# A two-helix minibinder against a CGNR zinc finger protein

The surface covered by the binder combined an alanine-rich helical stretch with neighboring loops and several acidic side chains. It belonged to a zinc finger CGNR domain-containing protein from Stappiaceae, and the sequence used may represent only one domain of that protein.

Target sequence: MWAEENFIAGHPALDFLNTVSDVGKSRAENRLQSPADLAAWIAACGAANRFPVDRSPTGKDVQDVVRFREATYEALCARLGSTEKSVSAYKALEAYLRTALLRASLDLAETPAVWTVSQDARFCFTDSFVLLVHDLLQSPELHRLRQCERCTWFFLNTGRGRGRRWCNMATCGNRAKVEAHRQRSRQSLNDQ

Starting binder, 63 residues: NFKFDLIYPVYQIYRAIMAPLNRQARRLERSGKDPRLYDRVRSIMRSVKRIYNRIKAFLRRMR

Modelled complex:
Amino acid sequence: MWAEENFIAGHPALDFLNTVSDVGKSRAENRLQSPADLAAWIAACGAANRFPVDRSPTGKDVQDVVRFREATYEALCARLGSTEKSVSAYKALEAYLRTALLRASLDLAETPAVWTVSQDARFCFTDSFVLLVHDLLQSPELHRLRQCERCTWFFLNTGRGRGRRWCNMATCGNRAKVEAHRQRSRQSLNDQ
Amino acid sequence: NFKFDLIYPVYQIYRAIMAPLNRQARRLERSGKDPRLYDRVRSIMRSVKRIYNRIKAFLRRMR
């Protein structure tokens, strides 16, 4: 189900935000539909050690995780100026962070010290994603956050020159090149 | 995809090792009776996490 091109954003929190179709500006085509989809994503994401190990996700976990994903998406769109800055979007994300940290325990035996999620808790999968997003928000890499010019996906800009414009050259990059070629052809015909 | 064909089995092995260790750690924490064993179990869990992370890093380098 998941492939290498699903994990190209530069941070697993952004790969999580990109669990929707990369076609157009819609978030309607959700790819986290089942507990199996979520479990497979966790296995592939590169941060699986940050998730519960003695519990499998349920359908309610998936619903809660997707709701959090979209709340985070709205807040990051507002941060990037893609939508009007919204106190309510920022407050919704902050509420998730406060709630997850309230339920978490600080493990001082780790270096760096980490917040750990109780595997007994009803919201342990959602809280794991919230803490993963927290990691991104605390990182200086956040200044490199960009959104694809063609779809809704986010990524960390690591390119040189004008910087990275697309989530992936093999998909949105190619789609943009094909559309630009077609537009030039239409303009040539119209200018005749 | 070769690397994703291996990632899921490796993750399942990781869970199979970690789940009983985590349950043991929770029992020891609740009882409070053997803090040295608790610390040993937690140390083993950290080592398993490190090994798993090394395997993931290796698999990510494969094309």

All structures were computed rather than measured, and every effect on binding should be read as a prediction drawn from them. A script chose the swaps. Each mutant was made from, and compared with, the incumbent, meaning the best design up to that point.

## The start of helix 1

Our calculations indicated that F4Y favored complex formation. The binder's Phe4 had rested against target Ala3, Glu4, Phe7 and Ala44, and tyrosine kept these neighbors while adding a hydroxyl. Elsewhere, binder Arg30 gained a salt bridge to target Asp120, and binder Arg63 lost its bridge to target Glu4. The hydroxyl may have suited this partly polar site, although the unchanged local contacts did not explain the gain. F4Y was carried forward.

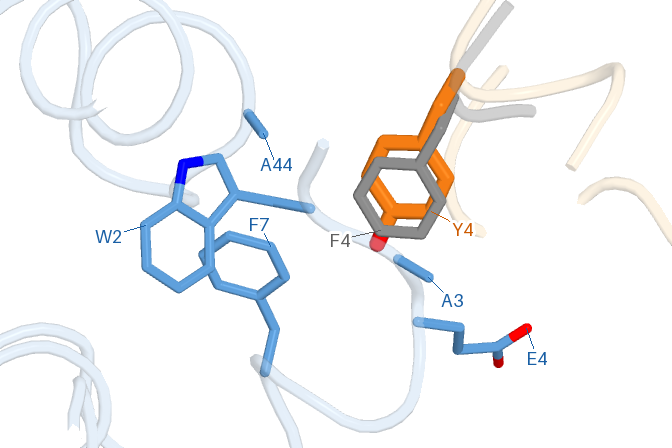
F4Y, with the old side chain in gray, the new one in orange, and target Trp2, Ala3, Glu4, Phe7 and Ala44 in blue. Only one of the repeated predictions is pictured each time, with dashes for its possible hydrogen bonds; the text follows the consensus of the predictions, so the two can differ.

The Y4Q mutant probably bound worse than the incumbent, according to the modeling. Whereas Tyr4 had lain against target Phe7 and its neighbors, the glutamine mutant could not be placed reliably on the target. A flexible amide presumably made a poor substitute for the broad face of a ring, and tyrosine stayed.

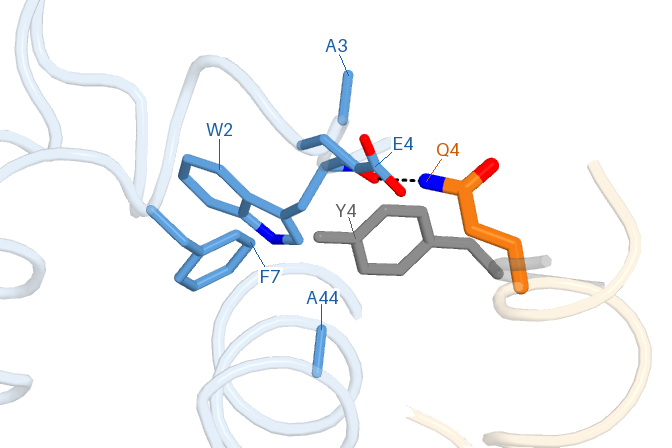
Y4Q beside target Trp2, Ala3, Glu4, Phe7 and Ala44.

The combination of Y4R, Y8V and R46E was predicted to be affinity-reducing. Besides the ring at position 4, it removed the binder's Tyr8, which had covered target Ala40 and Ala43, and Arg46, which had lain against target Ala109 and Glu110. No dependable pose emerged, and the mutant was dropped. Lost aromatic packing and repulsion from Glu110 were both plausible causes, but could not be separated.

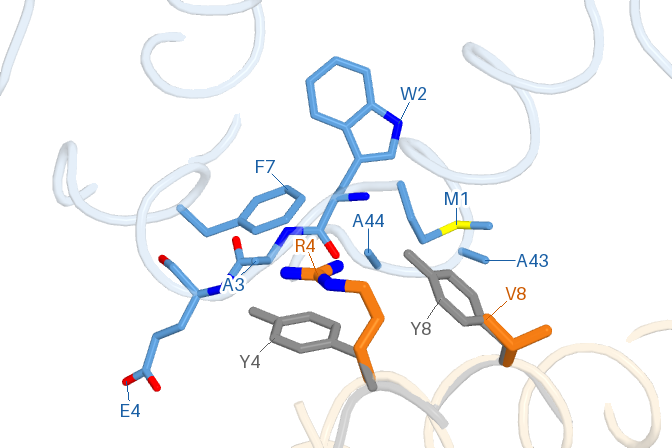
Y4R and Y8V laid onto the earlier design's pose, near target Ala3, Glu4, Phe7, Ala43 and Ala44.

With I7Y, Y8E and Y11R together, predicted affinity fell sharply. The binder's Ile7 had only grazed target Ala43 and Ala44, while its Tyr8 and Tyr11 had spanned target Ala40, Ala43 and Ala48. The mutant's position on the target was uncertain, and it was discarded. Charged groups are costly to bury against alanine methyls, which may explain the decline, although crowding by the new Tyr7 was also possible.

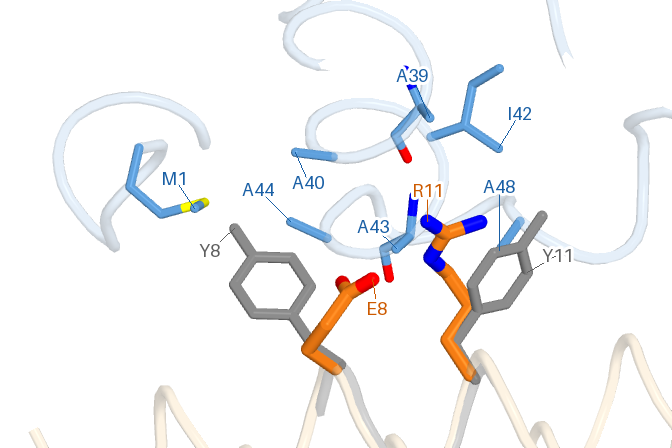
Y11R and Y8E laid onto the earlier design's pose, near target Ala40, Ile42, Ala43 and Ala48.

## Helix 2 at the end of the target helix

Computationally, the binder carrying K56H bound far more favorably than the incumbent. Its Lys56 had hydrogen-bonded to the backbone of target Ala43 and Cys45 and leaned on Gly46. Histidine instead settled against target Ala44 and Gly46 and hydrogen-bonded to the Gly46 backbone. Glycine leaves the main chain accessible, so a compact, polar ring may have fitted here with less loss of freedom than a long lysine. K56H was retained.

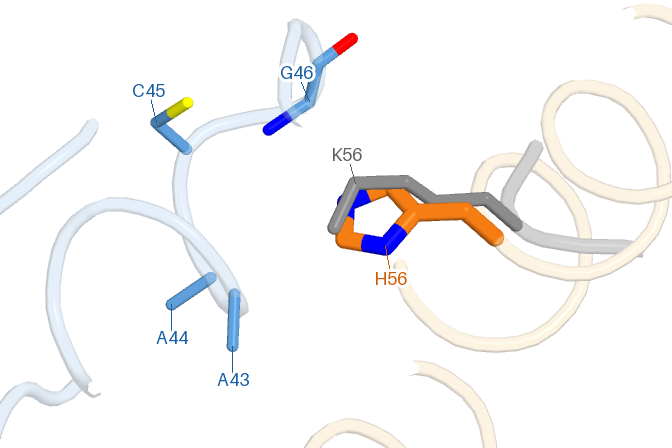
K56H beside target Ala43, Ala44, Cys45 and Gly46.

## The polar loops and the adjoining helical face

Our calculations indicated that N22Y favored association with the target. The binder's Asn22 had hydrogen-bonded to target Asp54 and touched Gln119, whereas tyrosine gave up that bond and lay against both. Binder Ile7, Tyr8 and Arg23 also gained packing with target Ala43, Ala39 and Asp54, respectively, while binder Arg26 lost its salt bridge to Asp54. Broader surface contact apparently outweighed the polar losses, and N22Y joined the incumbent.

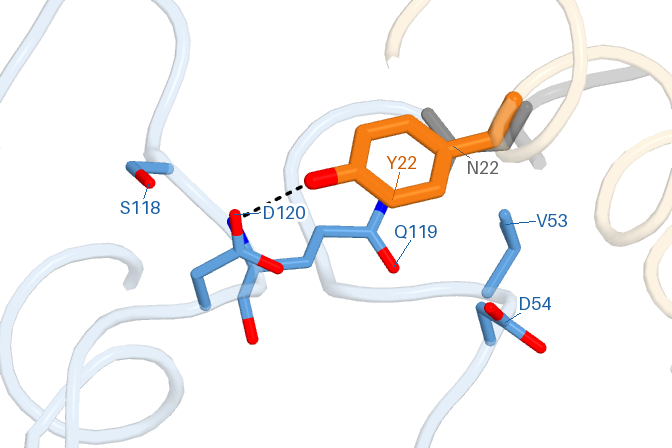
N22Y among target Val53, Asp54, Ser118, Gln119 and Asp120.

The K49R mutant was expected to bind about as well as the incumbent. Arginine preserved the lysine's contact with target Asn49 and added a salt bridge to target Glu110, but binder Ile7 and Tyr8 lost their packing with target Ala43 and Ala39. These changes may have offset one another, and the mutant was not adopted.

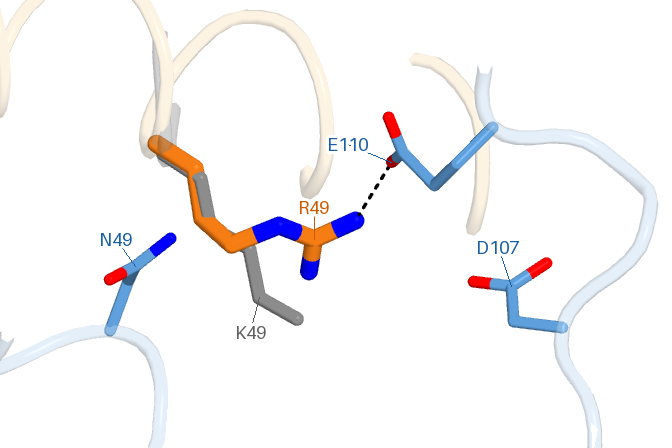
K49R beside target Asn49, Asp107 and Glu110.

Taken together, N1S, D5E and R15K were computed to be affinity-neutral. Binder position 1 lost its contact with target Ala3, and position 5 had no persistent partner in either form. Lys15 still touched target Val53 but lacked the arginine's hydrogen bonds to Ser56 and to the backbone of Val53 and Arg55, while binder Ile7 gained contact with target Ala44. The contacts did not readily explain why those losses were tolerated. The incumbent stood.

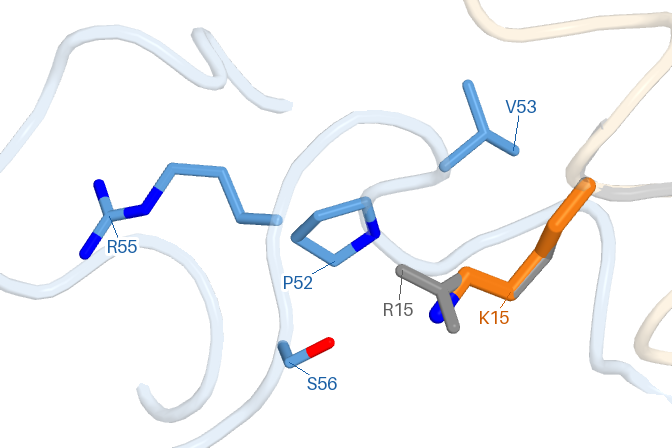
R15K beside target Pro52, Val53, Arg55 and Ser56.

Predicted affinity for the mutant combining I7M, Y11R and R46G dropped steeply. In the incumbent, Ile7 had met target Ala43, Tyr11 had covered target Ile42, Ala43 and Ala48, and Arg46 had reached target Ala109 and Glu110. The mutant gave no trustworthy pose and was set aside. Y11R had again accompanied a large loss, suggesting that this nonpolar patch disfavored a charge, but the other swaps could have contributed.

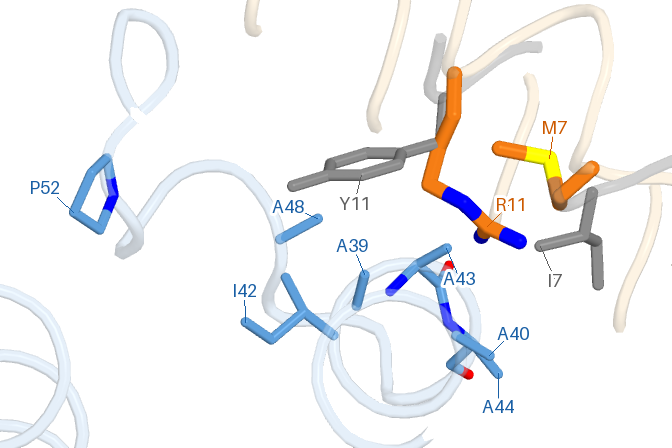
Y11R and I7M laid onto the earlier design's pose, near target Ile42, Ala43, Ala44 and Ala48.

Computationally, the binder carrying D5E, P9A and K49R bound more favorably than the incumbent. Its Arg49 again touched target Asn49 and added a bridge to Glu110, while positions 5 and 9 made no lasting target contact before or after. Since K49R alone had been neutral, removing a helix-disrupting proline was an attractive explanation, though P9A was not tested by itself. All three swaps were carried forward.

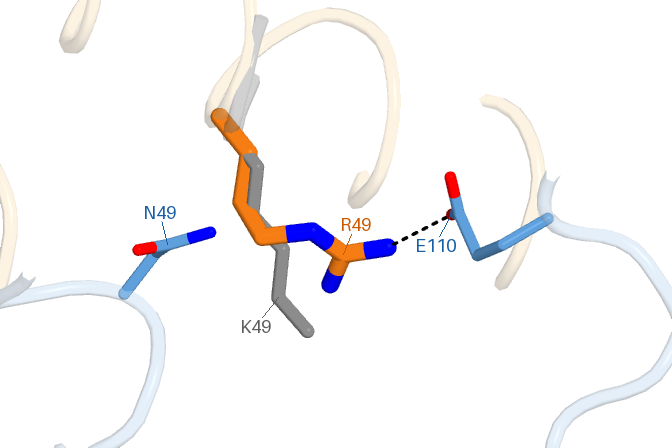
K49R with target Asn49 and Glu110.

## The C-terminal half of helix 2

Our calculations indicated that R60A was neutral toward complex formation. The binder's Arg60 had formed a salt bridge with target Glu4, rested on Phe7 and hydrogen-bonded to the Ala44 backbone. Alanine kept none of this, and binder Tyr4 lost the hydrogen bond it had by then acquired with Glu4. Such interactions may have offered little net gain over contact with water. The incumbent was kept.

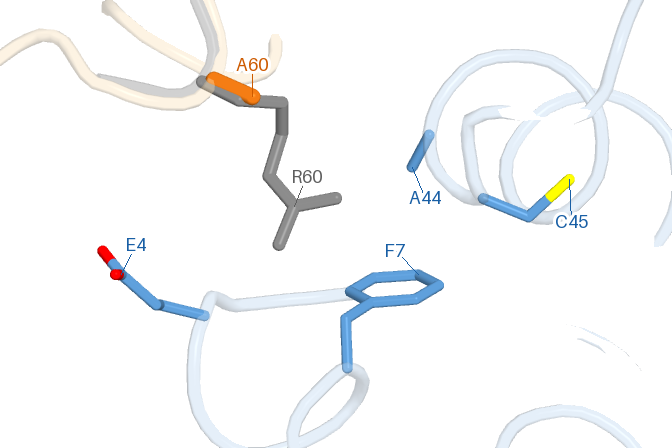
R60A beside target Glu4, Phe7, Ala44 and Cys45.

The R49Y mutant probably bound about as well as the incumbent, by the models' estimate. Tyrosine stayed against target Asn49 and hydrogen-bonded to it, but gave up the salt bridge to target Glu110. The exchange of polar partners appeared roughly even, and Arg49 remained.

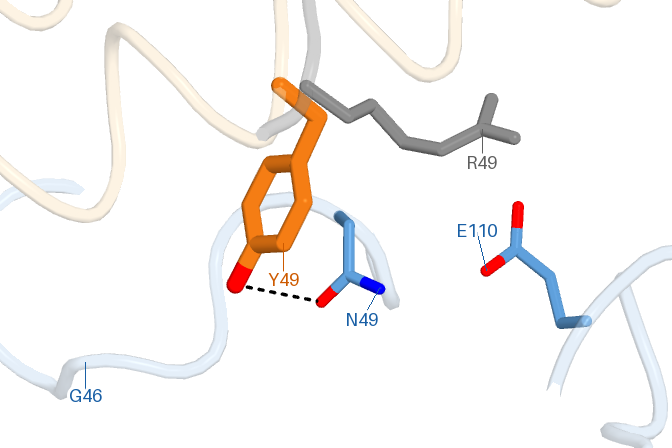
R49Y beside target Gly46, Asn49 and Glu110.

N53G was classed as affinity-neutral in the predictions. The binder's Asn53 had merely brushed target Asn49, so there was presumably little to lose when glycine left no stable contact. Glycine's tendency to loosen helices carried no evident cost here, and the incumbent was unchanged.

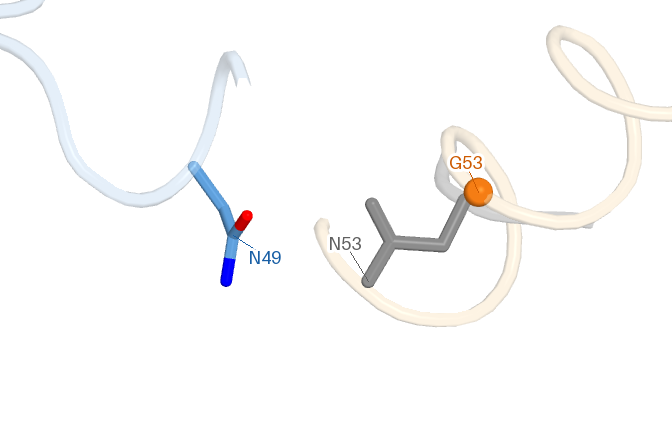
N53G near target Asn49.

Predicted affinity for the R60N mutant stayed about the same. The shorter asparagine did not sustain the arginine's contacts with target Glu4, Phe7 and Ala44, and the hydrogen bond from binder Tyr4 moved to the backbone of Glu4. As with alanine, the arginine's contacts seemed dispensable. The swap was not taken up.

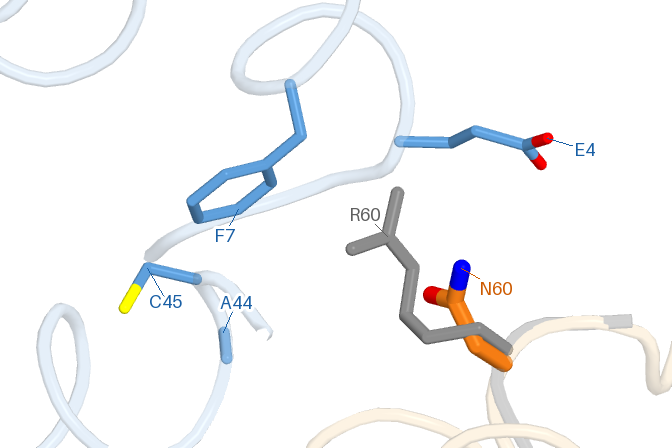
R60N beside target Glu4, Phe7, Ala44 and Cys45.

Computationally, the binder carrying R60Y bound less favorably than the incumbent. Tyrosine replaced the arginine's contacts with a hydrogen bond to the backbone of target Phe7, and binder Tyr4 lost its bond to target Glu4. Because alanine had incurred the same losses without penalty, the likelier cause was an awkward fit of the bulky, rigid ring. Arg60 was kept.

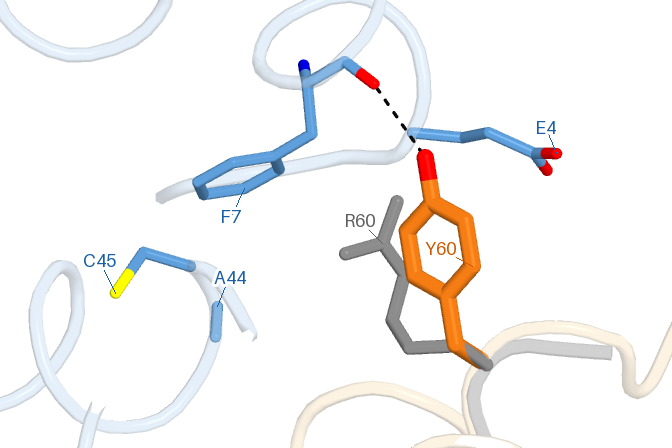
R60Y beside target Glu4, Phe7, Ala44 and Cys45.

## The periphery and the length of helix 1

Our calculations indicated that N1S, S43A and S47A together had little effect on complex formation. None of these binder positions engaged the target consistently in either the incumbent or the mutant. Any helix stabilization from the alanines did not register, and the swaps were left behind.

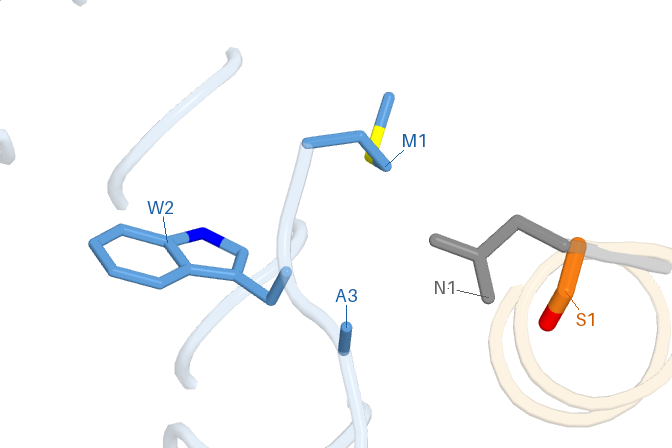
N1S near target Met1, Trp2 and Ala3.

The mutant with Y4D, R15Q and R30Y was predicted to bind far worse. It removed the ring beside target Glu4 and Phe7, the arginine that bonded to target Val53, Arg55 and Ser56, and the arginine paired with target Asp120. No reliable complex was obtained, and the mutant was rejected. An aspartate near Glu4 could have added repulsion to lost packing, but the share of each swap was unknown.

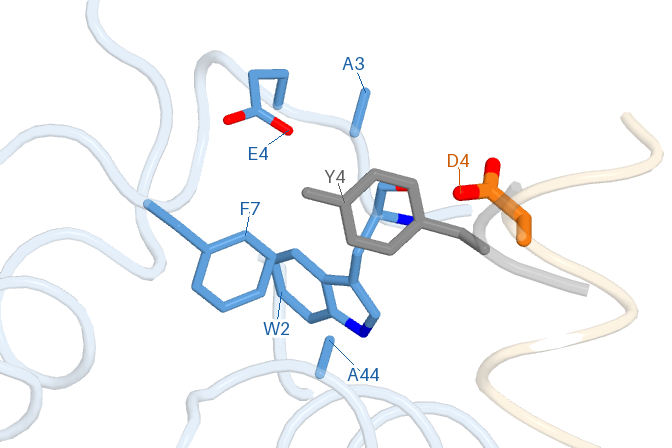
Y4D laid onto the earlier design's pose, near target Trp2, Ala3, Glu4, Phe7 and Ala44.

## The interface as a whole

The best design carried F4Y, D5E, P9A, N22Y, K49R and K56H. It was predicted to bind far better than the starting binder, and its interface was modeled with confidence.

Final sequence: NFKYELIYAVYQIYRAIMAPLYRQARRLERSGKDPRLYDRVRSIMRSVRRIYNRIHAFLRRMR

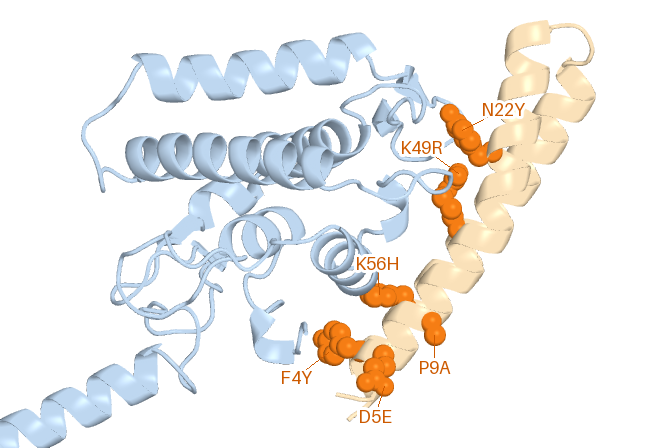
The final complex, with the target in pale blue, the binder in pale orange and side chains that differ from the start as orange spheres.

The predictions favored a binder whose first helix laid aromatic rings along the target. Tyr4, against target Phe7 and Ala44, was preferred to both phenylalanine and glutamine, and Tyr22 was preferred to asparagine against target Asp54 and Gln119. Binder Tyr8 and Tyr11 covered the alanine-rich stretch, although their importance was inferred only from combined swaps. On helix 2, histidine at position 56, seated against target Ala44 and Gly46, gave the largest predicted gain.

Around this core, basic binder residues met the target's acids: Lys3 and Arg60 paired with Glu4, Arg23 with Asp54, Arg26 and Arg30 with Asp120, Arg42 with Asp107, and Arg49 with Glu110. Not every polar contact appeared necessary, since position 15 tolerated lysine, position 49 tyrosine, and position 60 alanine or asparagine. The predictions argued against giving up the ring at position 4 or placing tyrosine at position 60. More tentatively, they favored keeping charges out of positions 4, 8 and 11, and proline out of helix 1.